# Fitting a nanobody to the charged and nonpolar surface of a PadR regulator

This site poses a problem of mixed chemistry. A helix displays acidic side chains among small alanines, while the flanking loops offer arginines, a tryptophan, a proline and exposed backbone. A binder has to cover the nonpolar parts without stranding a charge or a hydrogen-bonding group. The target is a PadR family transcriptional regulator from Arsenicicoccus dermatophilus, and the binder is a 119-residue nanobody.

Target sequence: MKDVDARWPQAWVRAVLEPALLTVLATGPAHGYALAEALADAGFGRLRGGSLYPVLARLEEAGHVTTTWQEGAGGPGRRTYAITAKGHARRAQELAEITALVHVLHDWESATGDPDPDAKEEP

Starting nanobody: QVQLVESGGGLVQAGGTLKLSCAASGSTFDFLIMAWYRQAPGKQRELVASITRNGYTNYADSVKGRFTISKDNAENTLYLRMNSLKPEDTAVYYCKALLTVDGELHVYWGQGTQVTVSS

Here is the predicted structure of the unmutated complex.
């Protein structure tokens, strides 16, 4: 398979695409090209427009981003996306929850791999 | 105006080492992400390695373990150390950066530096 530079499994990319887009937008407003390039550089692979823009639309509907339409000077117009205060809060919540999930998985590994897994359940 | 200028390319024998540099000028050096891409003759440009603002790295599978990306914020410079070079690493290497300019995120590319690995 050519032209896919994904470092992460596609299931993971789909699961975290919203907080990923909010994270890029937390650095500043951007149009779709810059968002796609940032995600590609981060190892998410080259997202097709049919994957990227529906997610941006859902973020806008939920109030996490705003858009501004800019008419092109002799060319096609474009949308610039900007994160909102609600989007910043949503990003922080989602990242904290992902971190907590990772800790749960590690905790279960310690319990199953610990030489004395019952030691933590003292009466 | 932001400019990215690569250097450090050249001819090297297989198994050798090179260190590429990309000097950034025209703005404060605070990028969202910087990357090295390469393009071999007749092939599409491909991601080689990237590094985020806070230092998290990503590598193409073909170079993992052989190449190391790094940056020096005080010198406004991105690096790629390439060890155990192979003929298939022959390509033009490009520096890329995503940086906010006038409140909007933009993509910048360097002009490229040639790396040639002989058998």
């Amino acid at each position: 398979m050519k032209d896919v530079d994904a470092r992460w499994p596609q299931a993971w990319v789909r699961a975290v695409l919203e907080p990923a887009l909010l994270t890029v937008l937390a650095t500043g407003p951007a149009h779709g090209y810059a968002l796609a390039e940032a995600l590609a550089d981060a190892g998410f692979g080259r997202l097709r427009g049919g994957s990227l823009y529906p997610v941006l639309a859902r973020l806008e509907e939920a109030g996490h981003v705003t858009t501004t339409w800019q008419e092109g000077a002799g060319g096609p117009g474009r949308r610039t996306y900007a994160i909102t205060a609600k989007g910043h809060a949503r990003r922080a919540q989602e990242l904290a929850e992902i971190t907590a999930l990772v800790h749960v998985l590690h905790d279960w590994e310690s319990a199953t791999g610990d030489p004395d897994p019952d030691a933590k359940e003292e009466p | 105006q932001v400019q990215l200028v690569e250097s450090g390319g050249g001819l090297v024998q297989a198994g050798g080492t090179l260190k590429l540099s990309c000097a950034a000028s025209g703005s404060t050096f605070d990028f969202l992400i910087m990357a090295w891409y390469r393009q071999a003759p007749g092939k599409q440009r491909e991601l080689v390695a990237s590094i985020t603002r806070n230092g998290y790295t990503n590598y193409a599978d073909s170079v993992k373990g052989r190449f190391t990306i790094s940056k020096d914020n005080a010198e406004n410079t991105l690096y790629l150390r390439m060890n155990s070079l192979k003929p298939e690493d022959t390509a033009v290497y490009y520096c890329k950066a995503l940086l906010t300019v006038d409140g909007e995120l933009h993509v910048y590319w360097g002009q490229g530096t040639q790396v040639t690995v002989s058998s």

Numbering runs sequentially along each chain and follows no antibody scheme. Every structure here is computed, and every effect on binding is inferred from those models, with nothing measured. Each variant is built on, and compared with, the best design so far, called the template.

At the outset, the binder's Tyr37, Ser50 and Lys96 converge on target Asp41, while its CDR3 runs along the helix to the loop around target Pro29.

## 1. p.Asn58Leu

Should p.Asn58Leu be adopted, the target is predicted to be held far more tightly. In CDR2, Asn58 hydrogen-bonds to and rests against target Arg7. Leucine gives that up and settles against target Trp8 and Ala42, while binder Lys96 gains a hydrogen bond to the backbone of target Glu37. Burying nonpolar surface probably repays more than a polar contact for which water competes. This variant becomes the template.

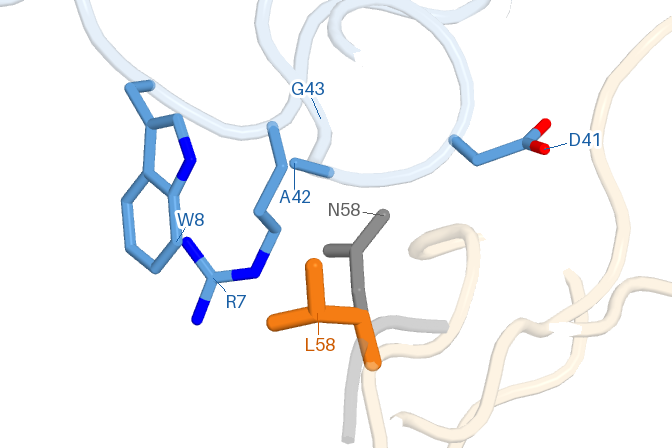
The p.Asn58Leu site, with the old side chain in gray, the new one in orange and target residues, including Arg7, Trp8 and Ala42, in blue. Here and below, any dashes link polar atoms that lie close in one sampled model; the discussion ignores those that don't recur across predictions.

## 2. p.Leu105Tyr

p.Leu105Tyr leaves the nanobody a much weaker binder in the prediction. Leu105, in CDR3, makes a main-chain hydrogen bond with target Pro29 and lies against target Ala30 and Ala34. With tyrosine, no reliable binding arrangement emerges. The rigid ring may be too bulky to fit while the backbones stay paired.

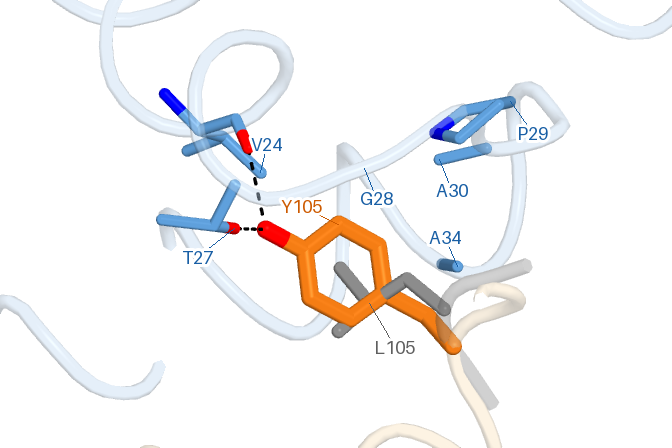
The p.Leu105Tyr site beside target Pro29, Ala30 and Ala34.

## 3. p.Leu98Lys

The p.Leu98Lys variant should bind far less tightly than the template. Leu98, also in CDR3, covers Glu37 and Ala38 on the target helix. A lysine might seem suited to the glutamate, yet the complex becomes uncertain. Presumably the alanine needs a compact nonpolar partner, which a flexible, charged chain cannot supply.

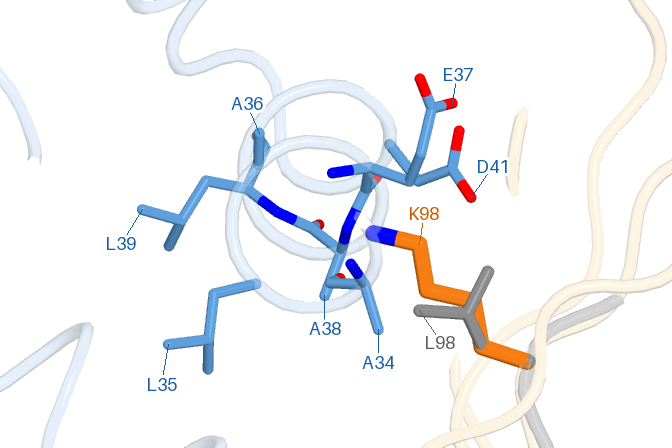
The p.Leu98Lys variant laid onto the template's pose, near target Glu37, Ala38 and Asp41.

## 4. p.Leu98Ala

With p.Leu98Ala, the expected hold on the target is much weaker. Alanine adds no charge, but the model again finds no dependable placement. A methyl group probably cannot reach target Glu37 and Ala38 as leucine does, suggesting that this position needs bulk as well as hydrophobicity.

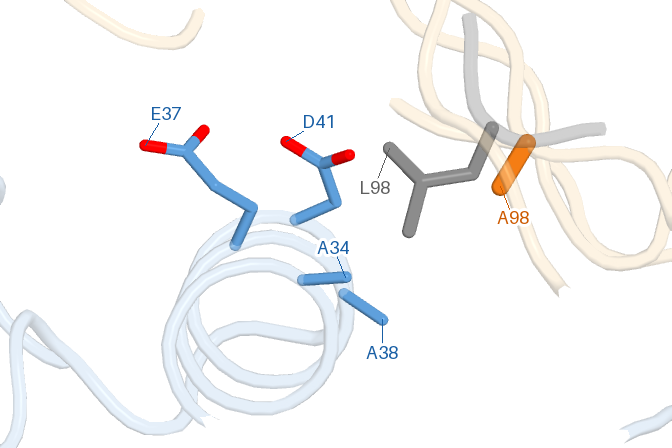
The p.Leu98Ala site facing target Ala34, Glu37 and Ala38.

## 5. p.Leu98Arg

p.Leu98Arg makes for a far weaker predicted binder. Arginine has ample reach, but leucine's contacts with target Glu37 and Ala38 give way to an unresolved interface. As with lysine, nearby acids apparently do not compensate for putting a charge over nonpolar surface.

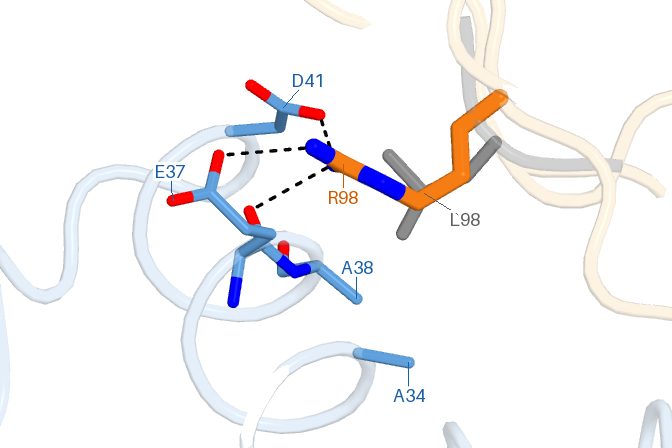
The p.Leu98Arg site near target Glu37, Ala38 and Asp41.

## 6. p.Lys96Arg

The p.Lys96Arg variant is expected to bind much less tightly than the template. At the base of CDR3, Lys96 forms salt bridges with target Glu37 and Asp41 and hydrogen-bonds to the Glu37 backbone, despite the like charge of target Arg46 nearby. Arginine preserves the charge but yields no trustworthy complex. Its broad guanidinium may not fit where lysine's small ammonium group does.

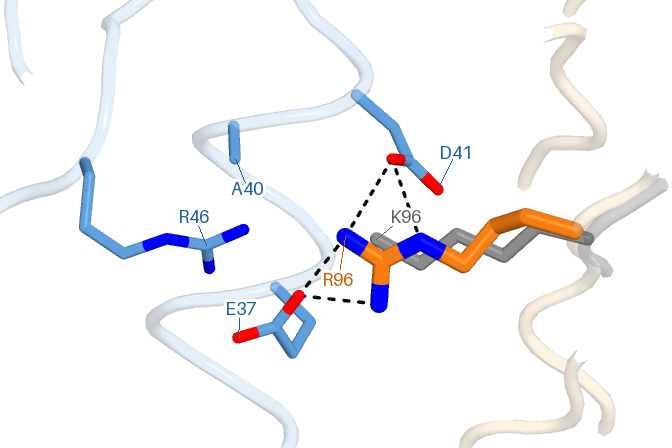
The p.Lys96Arg site among target Glu37, Asp41 and Arg46.

## 7. p.Leu32Glu

If p.Leu32Glu is adopted, the modelled grip weakens sharply. Leu32, in CDR1, leans on target Thr27, and with glutamate the binder has no well-defined position. A carboxylate here would plausibly shed water without finding a countercharge, on a face of the target that is already acidic.

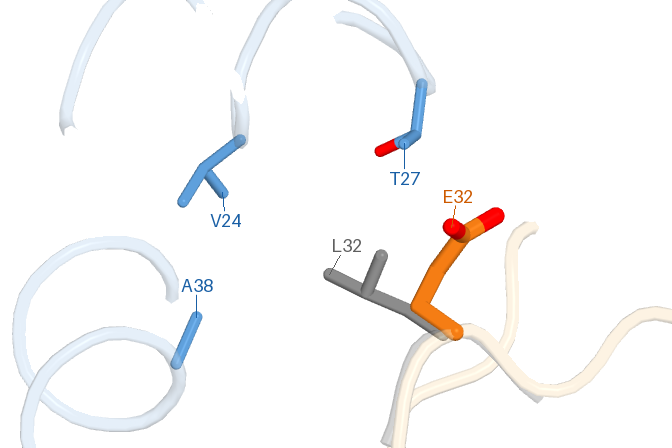
The p.Leu32Glu site with target Val24, Thr27 and Ala38.

## 8. p.Ala35Arg

p.Ala35Arg leaves a binder predicted to be much weaker. Ala35, at the end of CDR1, only grazes target Asp41. Arginine could in principle pair with that acid, but no convincing complex forms. Binder Tyr37, Ser50 and Lys96 already surround the aspartate, so there is probably little room left.

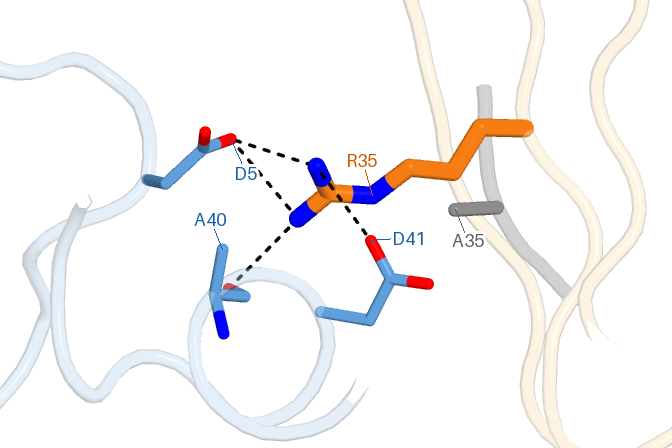
The p.Ala35Arg site near target Asp5, Ala40 and Asp41.

## 9. p.Leu105Val

The p.Leu105Val variant should bind less tightly than the template. Valine keeps the main-chain hydrogen bond with target Pro29 and the contact with Ala30, but touches target Gly28 in place of Ala34. It seems too short to span from loop to helix. Taken with the tyrosine result, this points to a narrow size preference.

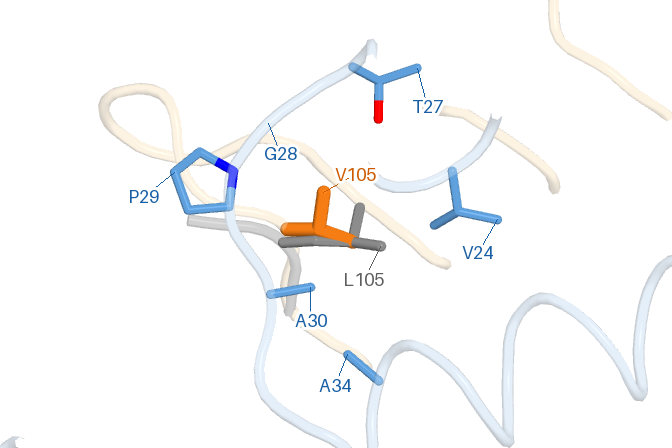
The p.Leu105Val site with target Gly28, Pro29, Ala30 and Ala34.

## 10. p.Glu104Met

Should p.Glu104Met be adopted, the predicted hold on the target tightens. Glu104, in CDR3, forms a salt bridge with target Arg78 in the starting model, but in the template it merely brushes the surface around target Pro29. Methionine lies against target Pro29, Ala30, His31 and Thr80, although binder Leu98 loses contact with target Glu37. The likely gain comes from exchanging an underused charge for a pliable nonpolar chain. This variant is the new template.

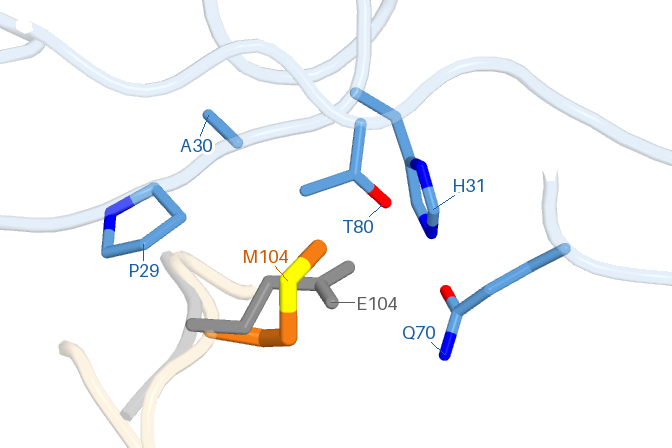
The p.Glu104Met site with target Pro29, Ala30, His31, Gln70 and Thr80.

## 11. p.Leu98Ile

p.Leu98Ile leaves the nanobody about as good a binder in the model. Leu98 now rests on target Ala38 alone. Isoleucine reaches Glu37 too, and binder Ile33 picks up target Ala42, without a clear benefit. Its tolerance, unlike that of alanine, lysine or arginine, suggests a need for a medium-sized aliphatic group. The template keeps leucine.

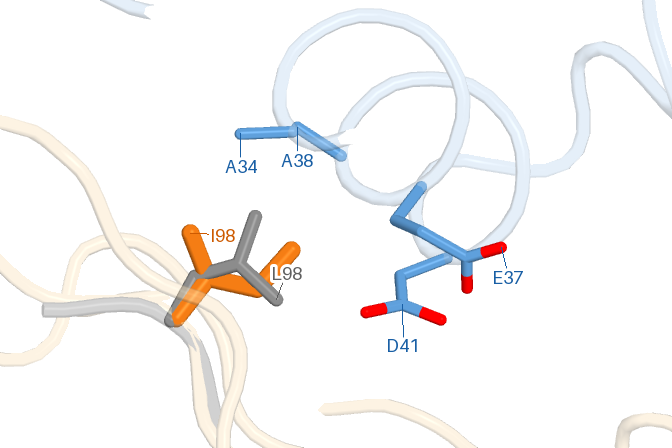
The p.Leu98Ile site facing target Ala34, Glu37 and Ala38.

## 12. p.Thr100Ile

The p.Thr100Ile variant is predicted to bind less tightly than the template. Thr100, in CDR3, hydrogen-bonds to the backbone of target Thr27. Isoleucine is similarly branched but has no hydroxyl, and it makes only glancing contact. The lost bond may contribute, as may a poorer fit of the larger side chain.

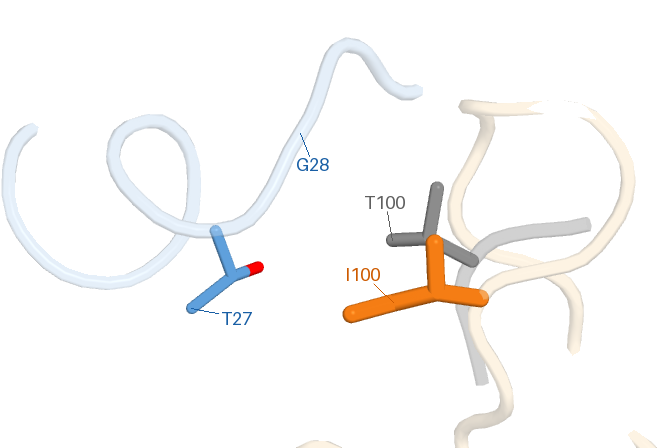
The p.Thr100Ile site beside target Thr27 and Gly28.

## 13. p.His106Gln

With p.His106Gln, the target should be held about equally tightly. Neither side chain makes a persistent target contact from this CDR3 position, which would explain the indifference. The bond from binder Thr100 to target Thr27 drops out at no evident cost, a warning against leaning too heavily on it. The template is unchanged.

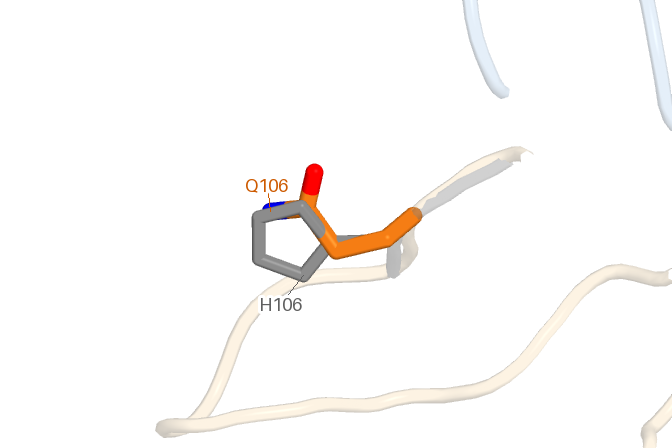
The p.His106Gln site, with no target residue close enough to be drawn.

## 14. p.Lys96Thr

p.Lys96Thr gives a far weaker binder by prediction. Threonine has neither the length nor the charge to reproduce lysine's salt bridges with target Glu37 and Asp41, and the docking becomes unreliable. Since arginine also fares badly, the site appears to need lysine's shape together with its charge.

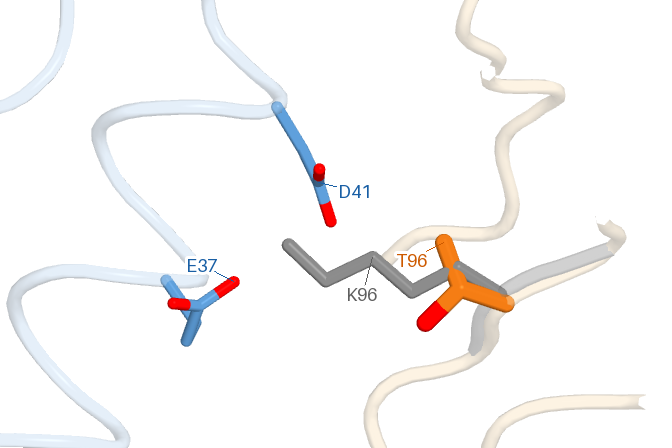
The p.Lys96Thr variant laid onto the template's pose, beside target Glu37 and Asp41.

## 15. p.Gly103Tyr

The p.Gly103Tyr variant should bind much less tightly than the template. Gly103, in CDR3, just skims target Pro29. Tyrosine instead meets target Arg7, Ala42 and Gly43, but the whole binder has shifted, so these contacts do not add to the old interface. The loop may depend on glycine's small size or backbone freedom.

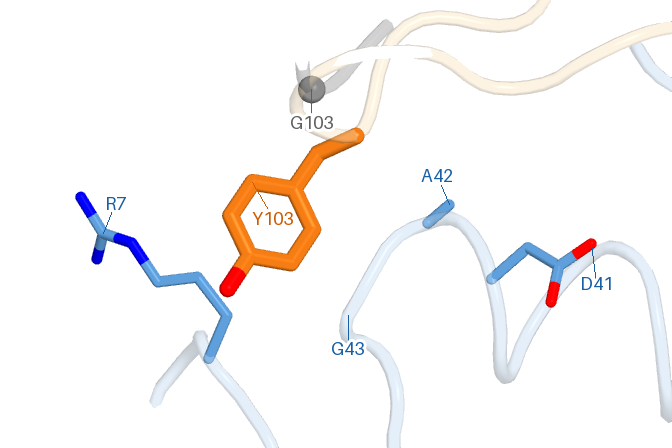
The p.Gly103Tyr site with the template laid onto the variant's pose, near target Arg7, Ala42 and Gly43.

## 16. p.Thr100Ser

If p.Thr100Ser is adopted, the computed hold on the target weakens. Serine retains the hydrogen bond to the backbone of target Thr27, so the contacts do not explain the loss. Threonine's branching may steady the loop, and with isoleucine also worse, shape and hydroxyl may matter together.

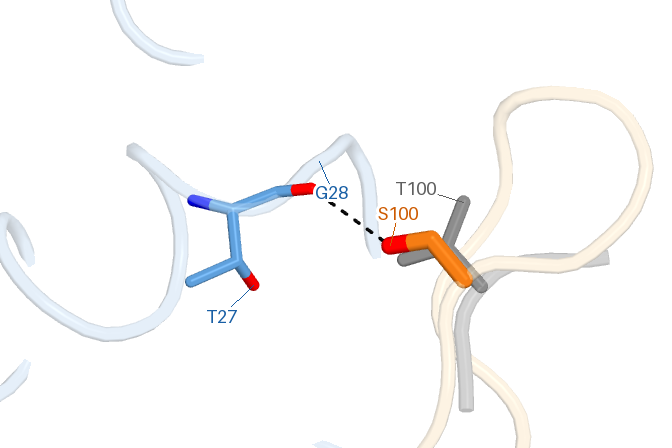
The p.Thr100Ser site beside target Thr27 and Gly28.

## The resulting design

The best design is p.Asn58Leu + p.Glu104Met, which has a confidently modelled interface and is predicted to bind far more tightly than the starting nanobody.

Final nanobody: QVQLVESGGGLVQAGGTLKLSCAASGSTFDFLIMAWYRQAPGKQRELVASITRNGYTLYADSVKGRFTISKDNAENTLYLRMNSLKPEDTAVYYCKALLTVDGMLHVYWGQGTQVTVSS

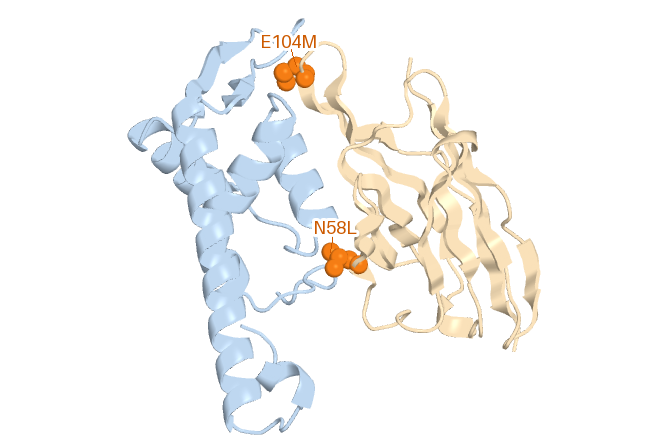
The whole final complex, with the target in pale blue, the binder in pale orange and the side chains from p.Asn58Leu + p.Glu104Met as orange spheres.

## What this target wants

The predictions favor a precise polar center surrounded by fitted nonpolar contacts. At the center, binder Lys96 pairs with target Glu37 and Asp41. Binder Tyr37 and Ser50 also hydrogen-bond to that aspartate, though neither is varied here.

Around it, the models favor binder Leu58 against target Trp8 and Ala42, and Met104 against the Pro29 loop and Thr80. They prefer leucine or isoleucine at binder position 98 over target Ala38, Leu105 between target Ala30 and Ala34, and Leu32 and Thr100 beside target Thr27.

They disfavor new charges at binder positions 32, 35 and 98, even where a target acid lies close, as well as aromatic bulk at 103 or 105 and shorter side chains at 98, 100 or 105. Even conservative replacements of Lys96 and Thr100 carry a predicted cost, whereas the gains come from turning polar side chains into hydrophobic ones where the target has nonpolar surface to cover.